An antibody Fv against a GYD domain-containing protein

The starting design is an antibody Fv that sits across a mostly helical face of a GYD domain-containing protein from a Chloroflexota bacterium. All structures and outcomes here are computed predictions, plausible but untested by experiment.

Target sequence: MATYILRISTTSRGRRMILDDPNVILNTEDEMNITDARIIGLYAVLGDIDFVAILDADDNAAAARFALELGVRAGLRTTTLPAIPIGRLEDRSSHEPQGQSAYTVIGSGAGGGAGAS

Starting design: VH: EVQLQESGPSLVKPSQTLSLTCSVTGDSDDVGILSWIRKFPGNKLEYMGYILDQGWTNYHPSLKSRISITRDTSKNQYYLQLNSVTTEDTATYYCASGSLIVWGAGTTVTVSS VL: DIVLTQSPATLSVTPGDSVSLSCRASQSLSRVYHWYQQKSHESPRLLIKYADLLYSGIPSRFSGSGSGTDFTLSINSVETEDFGMYFCQQSKNGLVTFGGGTKLEIK

The predicted pose of the binder on its target:
């Protein structure tokens, strides 16, 4: 699994769909037959785009298929950004030197839980 | 606003390929994903599959070996092919927008020798 | 496969009656289930999307309710134009299935 950021803008159709159902993005995900990608965070934002989604996907192809199908179904324009996790902003330990394994194990819980193994 | 209309033969012989066309008029941006659905005698509805803008398709597992959905963006047309038909493929065939909101009028296809 | 079972198969009523149509899913569903009407010689028409959201242009006498495995379409004070077939539909994980239908007919 790799992390991706979806920058999301609405089309005229997408705005109508959101007005009819504020949960349409998550409802649309539930209707998609995509098991190798899922939304793990979804935010409405202010500015030149309307939403940001954090996507967990097996690879670039899975993320691209997810973004395309979501956009066509829900009337959205998407831009997919591969992301490299570098730490959690809510974690004060992020002000220390951040090596590949220096941040908390929350993003890699199995690794943290297996520290003795 | 968008309108959908199916067209094709009303009679097909067993073992042949059923080929149908879905024609789109109006604002094609409102189609989204194009789906095919069929209604059997006795009022049972079956979802067959869909096609995305980039030509990516998803098919019902029971049809995957013999179904093909394609499109021609220059003509605003979508196509259904179903290979090796039997009398059990006799149905009314519909195309619909991806959210199944706008449906075509349907076209009845009989498979018989 | 998620099987949708509709009951009753036929419902005979007089205009003005209020009725409920039942749909039961073989597995628990989220909000991705919907209700359609199909009159003779017409294509299906969306009535209710996502369990309880009345689609634009549909009369307010129609309503949807339910969760999990049990879902209901209610018609308050049936009108003569309401007679026809009614289908529930689910689309969880992209596997679209329909119920067998309920025929609403004049008594």
């Amino acid at each position: 699994m790799a992390t991706y950021i979806l920058r999301i803008s609405t089309t005229s159709r997408g705005r109508r769909m959101i007005l009819d159902d504020p949960n349409v993005i998550l409802n649309t995900e539930d209707e998609m037959n995509i098991t190798d990608a899922r939304i793990i965070g979804l935010y409405a934002v202010l500015g030149d785009i309307d939403f940001v989604a954090i996507l967990d996907a097996d690879d670039n192809a899975a993320a691209a298929r997810f973004a395309l199908e979501l956009g066509v179904r829900a009337g959205l324009r998407t831009t997919t950004l591969p992301a490299i996790p570098i730490g959690r902003l809510e974690d004060r330990s992020s002000h220390e030197p951040q090596g590949q394994s220096a941040y908390t194990v929350i993003g890699s819980g199995a690794g943290g839980g297996a520290g003795a193994s | 606003e968008v309108q959908l209309q199916e067209s094709g033969p009303s009679l097909v012989k067993p073992s042949q390929t059923l080929s149908l066309t879905c024609s789109v008029t109006g604002d094609s941006d409102d189609v989204g994903i194009l789906s095919w659905i069929r209604k059997f005698p006795g009022n049972k509805l079956e979802y067959m599959g869909y096609i995305l803008d980039q030509g990516w398709t998803n098919y019902h597992p029971s049809l995957k070996s013999r179904i093909s959905i394609t499109r021609d963006t220059s003509k605003n047309q979508y196509y259904l092919q179903l290979n090796s038909v039997t009398t059990e493929d006799t149905a009314t065939y519909y195309c619909a927008s991806g959210s199944l909101i706008v449906w075509g009028a349907g076209t009845t296809v009989t498979v018989s020798s | 496969d998620i099987v949708l079972t509709q009951s009753p198969a036929t419902l005979s009523v007089t205009p003005g009656d209020s009725v409920s149509l039942s749909c039961r899913a073989s597995q628990s569903l989220s909000r991705v289930y919907h209700w359609y009407q199909q009159k003779s010689h017409e294509s299906p028409r969306l009535l209710i999307k996502y369990a309880d959201l009345l689609y634009s242009g549909i009369p307010s006498r129609f309503s949807g309710s339910g969760s999990g495995t049990d879902f209901t379409l209610s018609i308050n004070s049936v009108e003569t134009e309401d007679f026809g077939m009614y289908f529930c539909q689910q689309s969880k994980n992209g596997l679209v299935t329909f119920g067998g239908g309920t025929k609403l007919e004049i008594k």

Numbering is sequential along each chain. Binder residues are marked heavy or light, and unmarked residues are the target's.

The heavy chain covers the helical stretch from Arg65 to Arg73. Heavy Trp56 lies against Arg65 and Leu68, heavy Tyr50 hydrogen-bonds to Glu69, and heavy Ile33 rests on Val72 and Arg73. The light chain faces an acidic patch, where light Tyr50 spans Asp21, Asn27 and Glu31. Light His34, light Tyr50 and light Ser91 hydrogen-bond to Glu31, while CDR-L3 pairs backbone to backbone with Asp30 and Glu31.

Trial 1 combines heavy p.Tyr50Phe, heavy p.Asn58His and light p.Tyr50Arg, and predicted affinity is far lower. The model cannot place the variant reliably, so its contacts are unknown. Phenylalanine lacks the hydroxyl that heavy Tyr50 offers Glu69, and arginine removes the light chain's ring from the acidic patch. Either could matter.

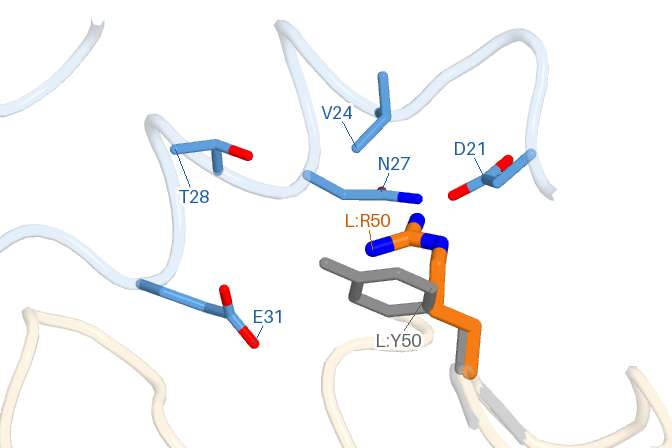
Light p.Tyr50Arg is laid onto the earlier pose near Asp21, Asn27 and Glu31, with the old side chain gray, the new one orange and target residues blue. The close-ups each come from a single predicted structure, whose polar contacts are dashed; some don't hold up in repeat predictions, and the text doesn't count them.

Trial 2 pairs heavy p.Asn58His with light p.Tyr50Lys. The modelled interaction gets much weaker, again without a settled pose. A positive charge looks suited to the acidic patch but may be a poor replacement for a flat ring. Both trials also alter heavy Asn58, which grazes Asn33 and Arg65, so the cause remains ambiguous.

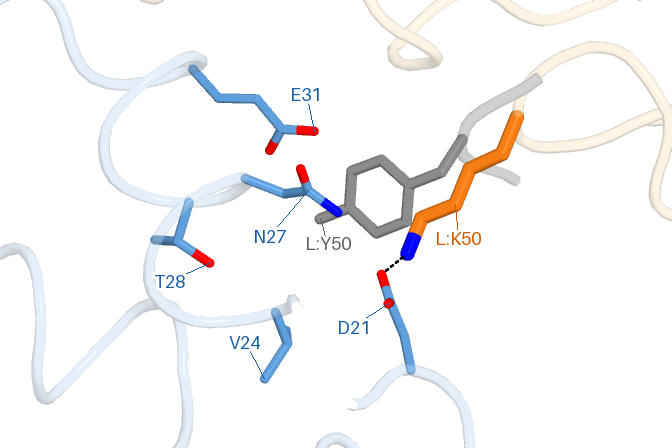
Light p.Tyr50Lys is shown with Asp21, Asn27 and Glu31.

Trial 3, heavy p.Ile33Leu with light p.Leu53Met, leaves predicted affinity about the same. The leucine keeps Arg73 but lets go of Val72, and the methionine still meets Asp21. Light Tyr50 loses its hydrogen bond to Glu31, which suggests that this bond is dispensable. Neither change is kept.

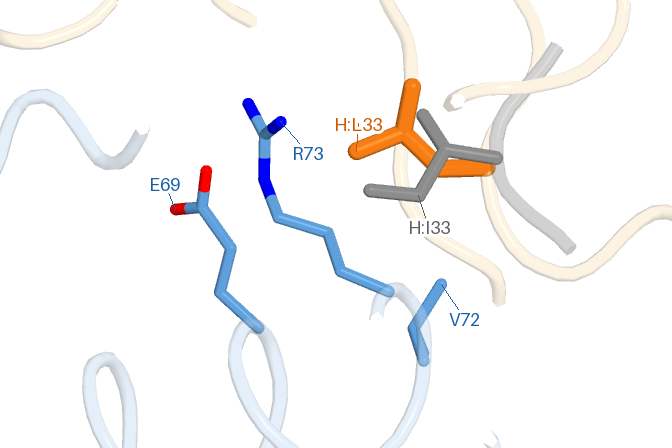
Heavy p.Ile33Leu appears beside Glu69, Val72 and Arg73.

Trial 4 introduces heavy p.Gly98Asn and light p.Gly94Asn, and the modelled interface improves. In CDR-H3, heavy Asn98 hydrogen-bonds to Arg13, where glycine had no lasting contact. Light Asn94 keeps the backbone bond to Glu31, lies against Asn33 and hydrogen-bonds to Arg73. Amide oxygens are good acceptors for arginine, and these additions plausibly outweigh heavy Ile33 slipping off Val72. Both changes enter the best design so far.

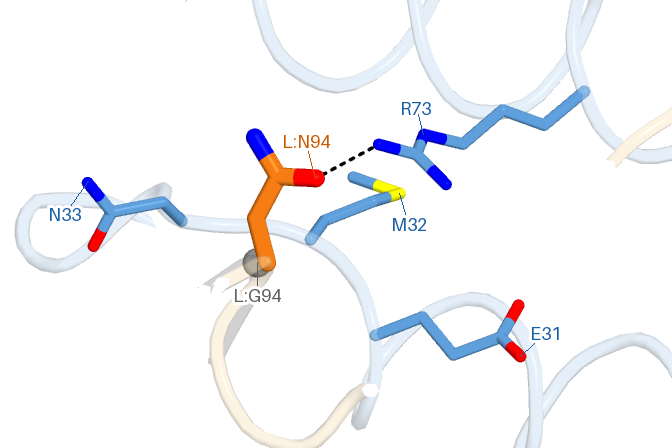
Light p.Gly94Asn is drawn with Glu31, Met32, Asn33 and Arg73.

In trial 5, heavy p.Asp30Phe and heavy p.Gly32Arg have a strongly negative predicted effect. No dependable pose emerges. Phenylalanine cannot make the salt bridge from heavy Asp30 to Arg16, and the arginine adds bulk and like charge where glycine just brushed Arg13 and Val72. Both seem unsuited to this basic surface.

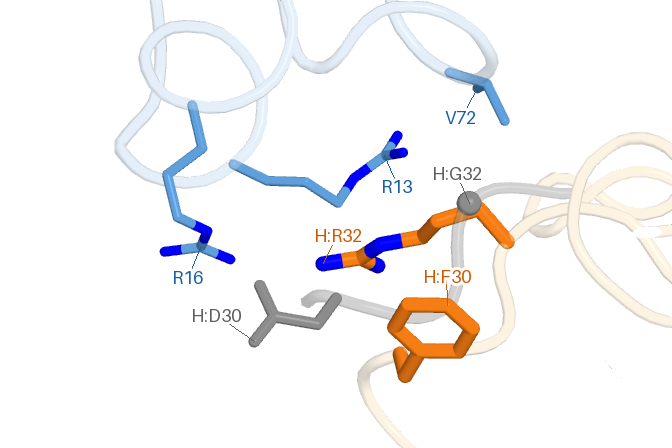
Heavy p.Gly32Arg and heavy p.Asp30Phe are shown with Arg13, Arg16 and Val72.

Trial 6 makes light p.Tyr50Glu and light p.Asn93Gln. The modelled interface deteriorates sharply, leaving the placement uncertain. Glutamate replaces a ring lying on Asp21 and Asn27, and nearby acids probably repel it. The longer glutamine might also disturb the backbone bond from light Asn93 to Asp30.

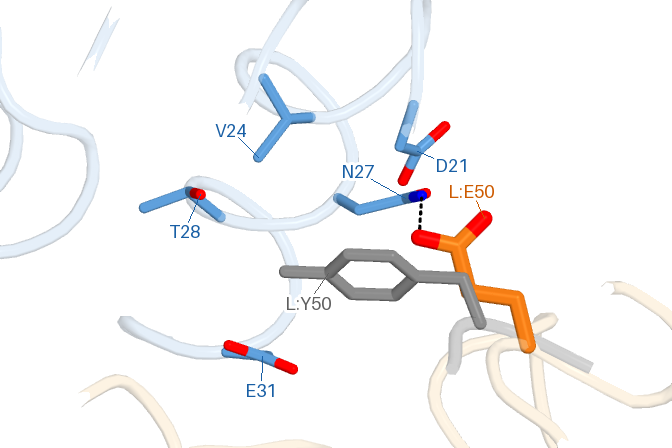
Light p.Tyr50Glu appears with Asp21, Asn27 and Glu31.

With heavy p.Tyr50Asp and light p.Ser91Phe in trial 7, predicted affinity is much lower. The original residues hydrogen-bond to Glu69 and Glu31, respectively. Without a trustworthy pose, we can only infer that aspartate repels Glu69 or that phenylalanine crowds Glu31 while offering it no donor.

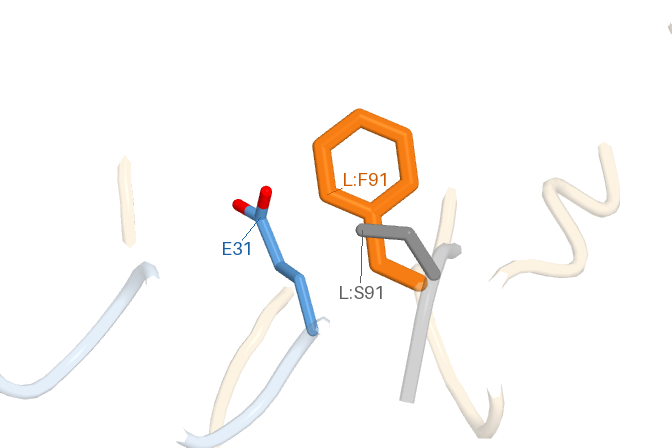
Light p.Ser91Phe is drawn beside Glu31.

Trial 8 brings heavy p.Leu52Asn and light p.Tyr50Leu, and the modelled interaction becomes far weaker, with no clear docking position. Heavy Leu52 had rested on Glu69 and Val72, and polar asparagine probably suits the valine poorly. Leucine, though hydrophobic, may not reproduce the broad face of light Tyr50.

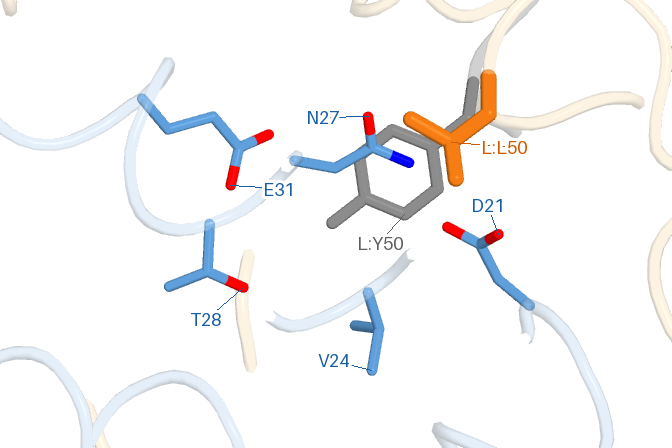
Light p.Tyr50Leu is overlaid on the earlier pose with Asp21, Val24, Asn27 and Glu31.

Trial 9 tests heavy p.Ile33Trp with heavy p.Ser99Trp. The predicted effect is very negative, and the model settles on no arrangement. Heavy Ile33 leans on Arg73 and heavy Ser99 skims it, so two indole rings may simply overfill that space.

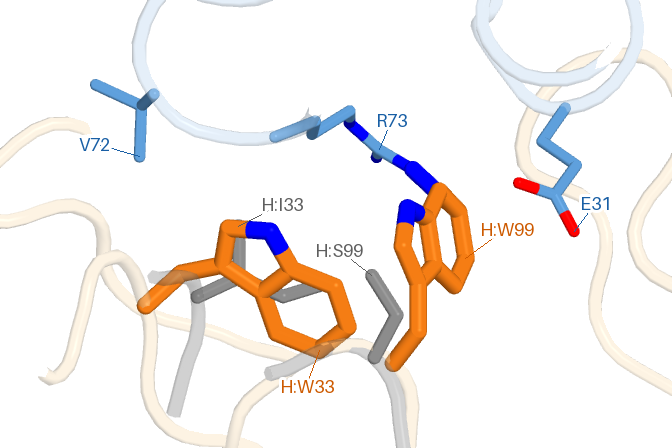
Heavy p.Ser99Trp and heavy p.Ile33Trp appear with Glu31, Val72 and Arg73.

In trial 10, light p.Arg31His and light p.Asn94His lower predicted affinity greatly. The new contacts cannot be assigned. Light Arg31 hardly reached Asn27, whereas light Asn94 engaged Glu31, Asn33 and Arg73, making the asparagine's loss the likelier, though unproven, cause.

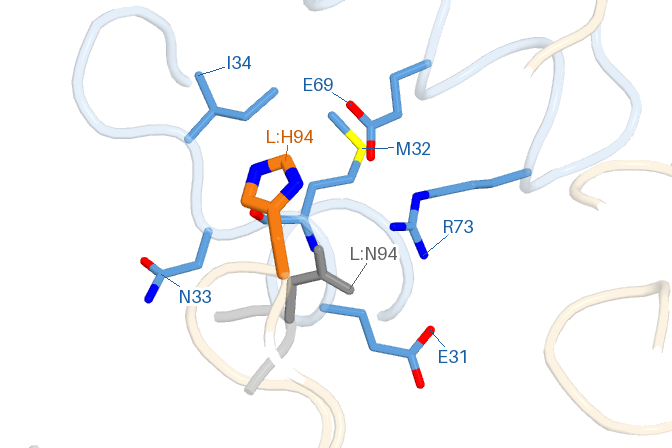
Light p.Asn94His is shown among Glu31, Asn33, Glu69 and Arg73.

Trial 11 combines light p.Tyr50Phe and light p.Leu53Lys, and the modelled interaction gets weaker. The ring keeps Asn27 but trades Asp21 for Val24 and Glu31. The lysine only grazes Asp20 and Asp21, giving up leucine's closer fit against Asp21. The setback is milder than in the other trials replacing light Tyr50, consistent with a preference for a ring, although each includes other changes.

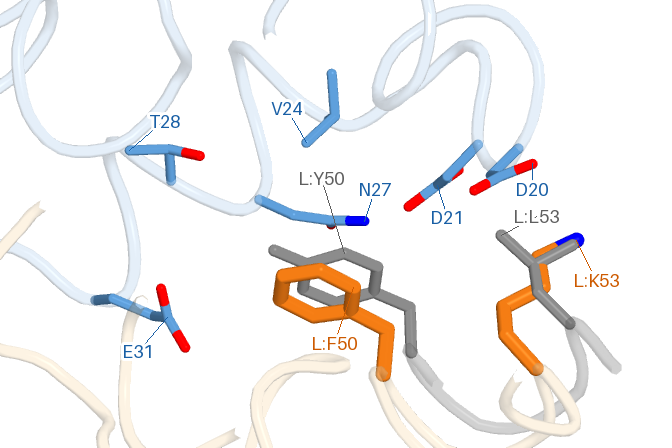
Light p.Tyr50Phe and light p.Leu53Lys are drawn with Asp20, Asp21, Val24, Asn27 and Glu31.

Trial 12 makes heavy p.Asp30Glu and heavy p.Ser99Gln, with a positive predicted effect. Glutamate preserves the salt bridge to Arg16, and glutamine reaches Met17, where serine only skimmed Arg73. Heavy Asn98 meanwhile exchanges its Arg13 bond for one to the Arg73 backbone and settles against that residue. Extra reach with similar chemistry seems to help, and both changes are carried forward.

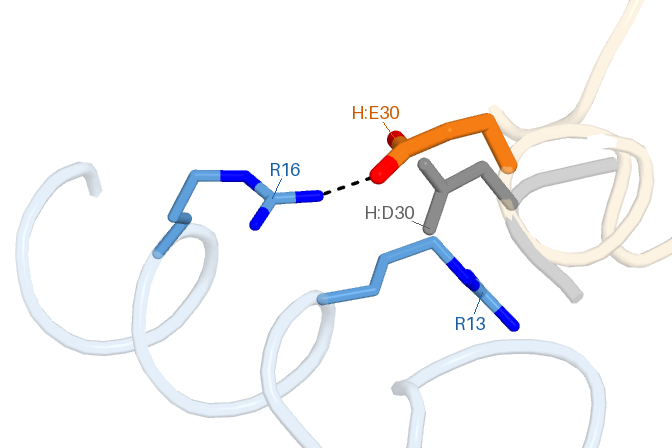
Heavy p.Asp30Glu is shown with Arg13 and Arg16.

Trial 13 introduces light p.Val32Leu, light p.Leu53Ile and light p.Lys92Leu. Predicted affinity is higher, though the local contacts do not explain why. Light Leu32 keeps Asn27 but loses Asp30 and Glu31, light Ile53 stays on Asp21, and light Leu92 remains marginal. Light Ser30 also loses its bond to Asp30. The gains lie elsewhere, perhaps through a small resettling: heavy Glu30 meets Arg13, light Asn93 meets Asn33, and light Asn94 meets Met32. This becomes the best design so far.

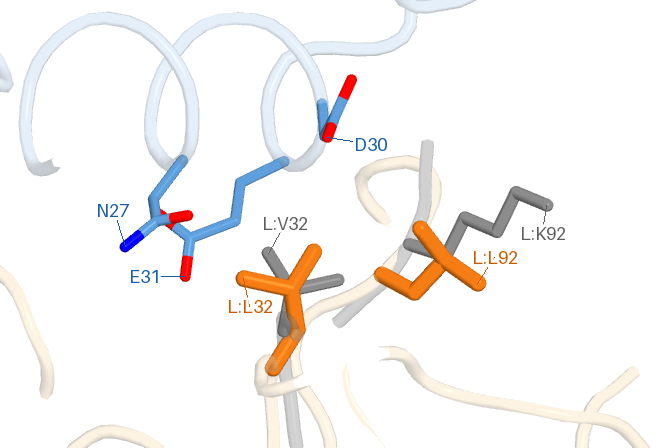
Light p.Val32Leu and light p.Lys92Leu appear with Asn27, Asp30 and Glu31.

In trial 14, heavy p.Ile33Leu, heavy p.Tyr50Val and light p.Leu92Ile make the modelled interface deteriorate severely, with no reliable pose. The first change was tolerated in trial 3, and the third affects a residue that scarcely reaches Asp30. Suspicion therefore falls on losing heavy Tyr50, which now hydrogen-bonds to Glu69 and Arg73 as a valine side chain cannot.

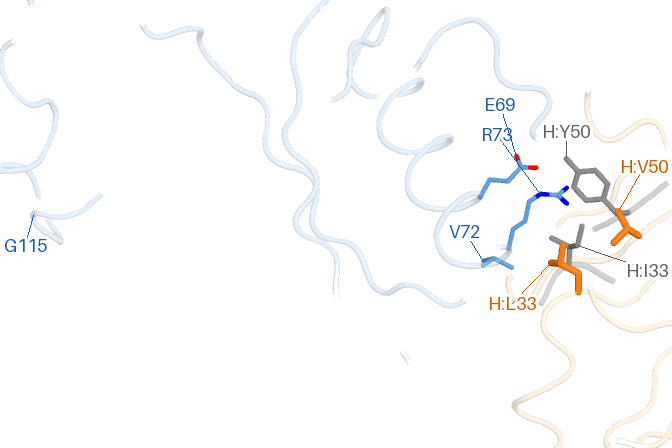
Heavy p.Ile33Leu and heavy p.Tyr50Val are drawn with Glu69, Val72 and Arg73.

Trial 15 pairs heavy p.Ile33Val with heavy p.Trp56Thr, and predicted affinity is far lower. Valine still touches Arg73, but threonine loses the indole's hold on Arg65 and Leu68. Heavy Tyr50 also parts from Glu69, and heavy Gln54 from Leu68, suggesting that the tryptophan steadies much of CDR-H2.

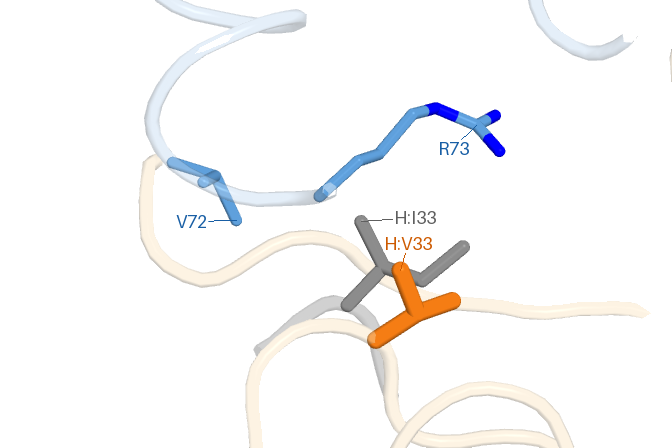
Heavy p.Ile33Val is shown beside Val72 and Arg73.

Trial 16 combines heavy p.Asn98His, light p.Ile53Ser and light p.Asn93Leu. The modelled interaction is much weaker. Histidine lies against Arg13 and Met17 but gives up the bond to the Arg73 backbone, and the small serine loses Asp21. Leucine still touches Asn33, yet the backbone bonds to Asp30 and Asn33 disappear. Elsewhere, packing against Glu69 and Met32 diminishes, although light Leu32 gains Glu31. The new contacts apparently cannot offset these losses.

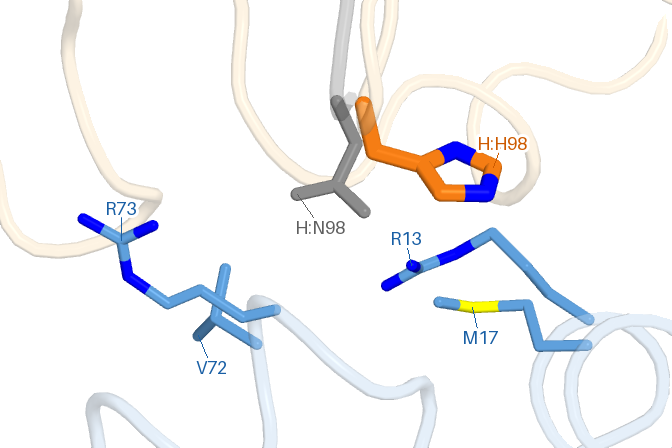
Heavy p.Asn98His appears with Arg13, Met17, Val72 and Arg73.

Trial 17, heavy p.Asp53Ser with light p.Ala51Val, has a strongly negative predicted effect. Serine only brushes Val72, which aspartate lay against, and light Asn94 loses Met32. Light position 51 makes no stable target contact either way. These modest differences do not fully explain so large a drop.

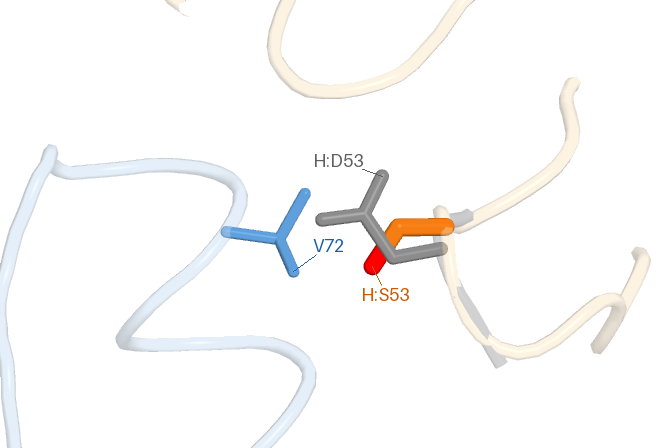
Heavy p.Asp53Ser is drawn beside Val72.

The best design overall comes from trial 13, with predicted affinity far higher than at the start and a confidently modelled interface. Its heavy chain carries p.Asp30Glu, p.Gly98Asn and p.Ser99Gln, and its light chain carries p.Val32Leu, p.Leu53Ile, p.Lys92Leu and p.Gly94Asn.

Final design: VH: EVQLQESGPSLVKPSQTLSLTCSVTGDSDEVGILSWIRKFPGNKLEYMGYILDQGWTNYHPSLKSRISITRDTSKNQYYLQLNSVTTEDTATYYCASNQLIVWGAGTTVTVSS VL: DIVLTQSPATLSVTPGDSVSLSCRASQSLSRLYHWYQQKSHESPRLLIKYADILYSGIPSRFSGSGSGTDFTLSINSVETEDFGMYFCQQSLNNLVTFGGGTKLEIK

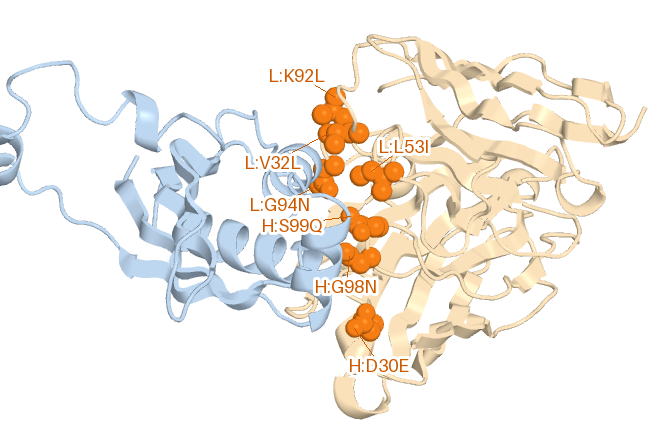
The final complex shows the target in pale blue and the binder in pale orange, with side chains that differ from the start as orange spheres.

Along the helix from Arg65 to Arg73, the predictions favor aromatic and aliphatic cover from heavy Tyr50, heavy Trp56, heavy Leu52 and heavy Ile33, with heavy Asp53 retained. They favor asparagines at heavy 98 and light 94 to hydrogen-bond with Arg73, an acid at heavy 30 facing Arg16, and glutamine at heavy 99 reaching Met17. At the acidic patch, they prefer tyrosine at light 50, a hydrophobic side chain at light 53, a small donor at light 91, and light Asn93 with its backbone bonds intact.

Because changes always come in groups, these individual preferences are inferences. With that caution, the predictions argue against charge at light 50, bulky additions around Arg73 or Glu31, and shrinking the CDR-H2 aromatics. They favor keeping those rings and adding modest polar reach from the neighbouring loops.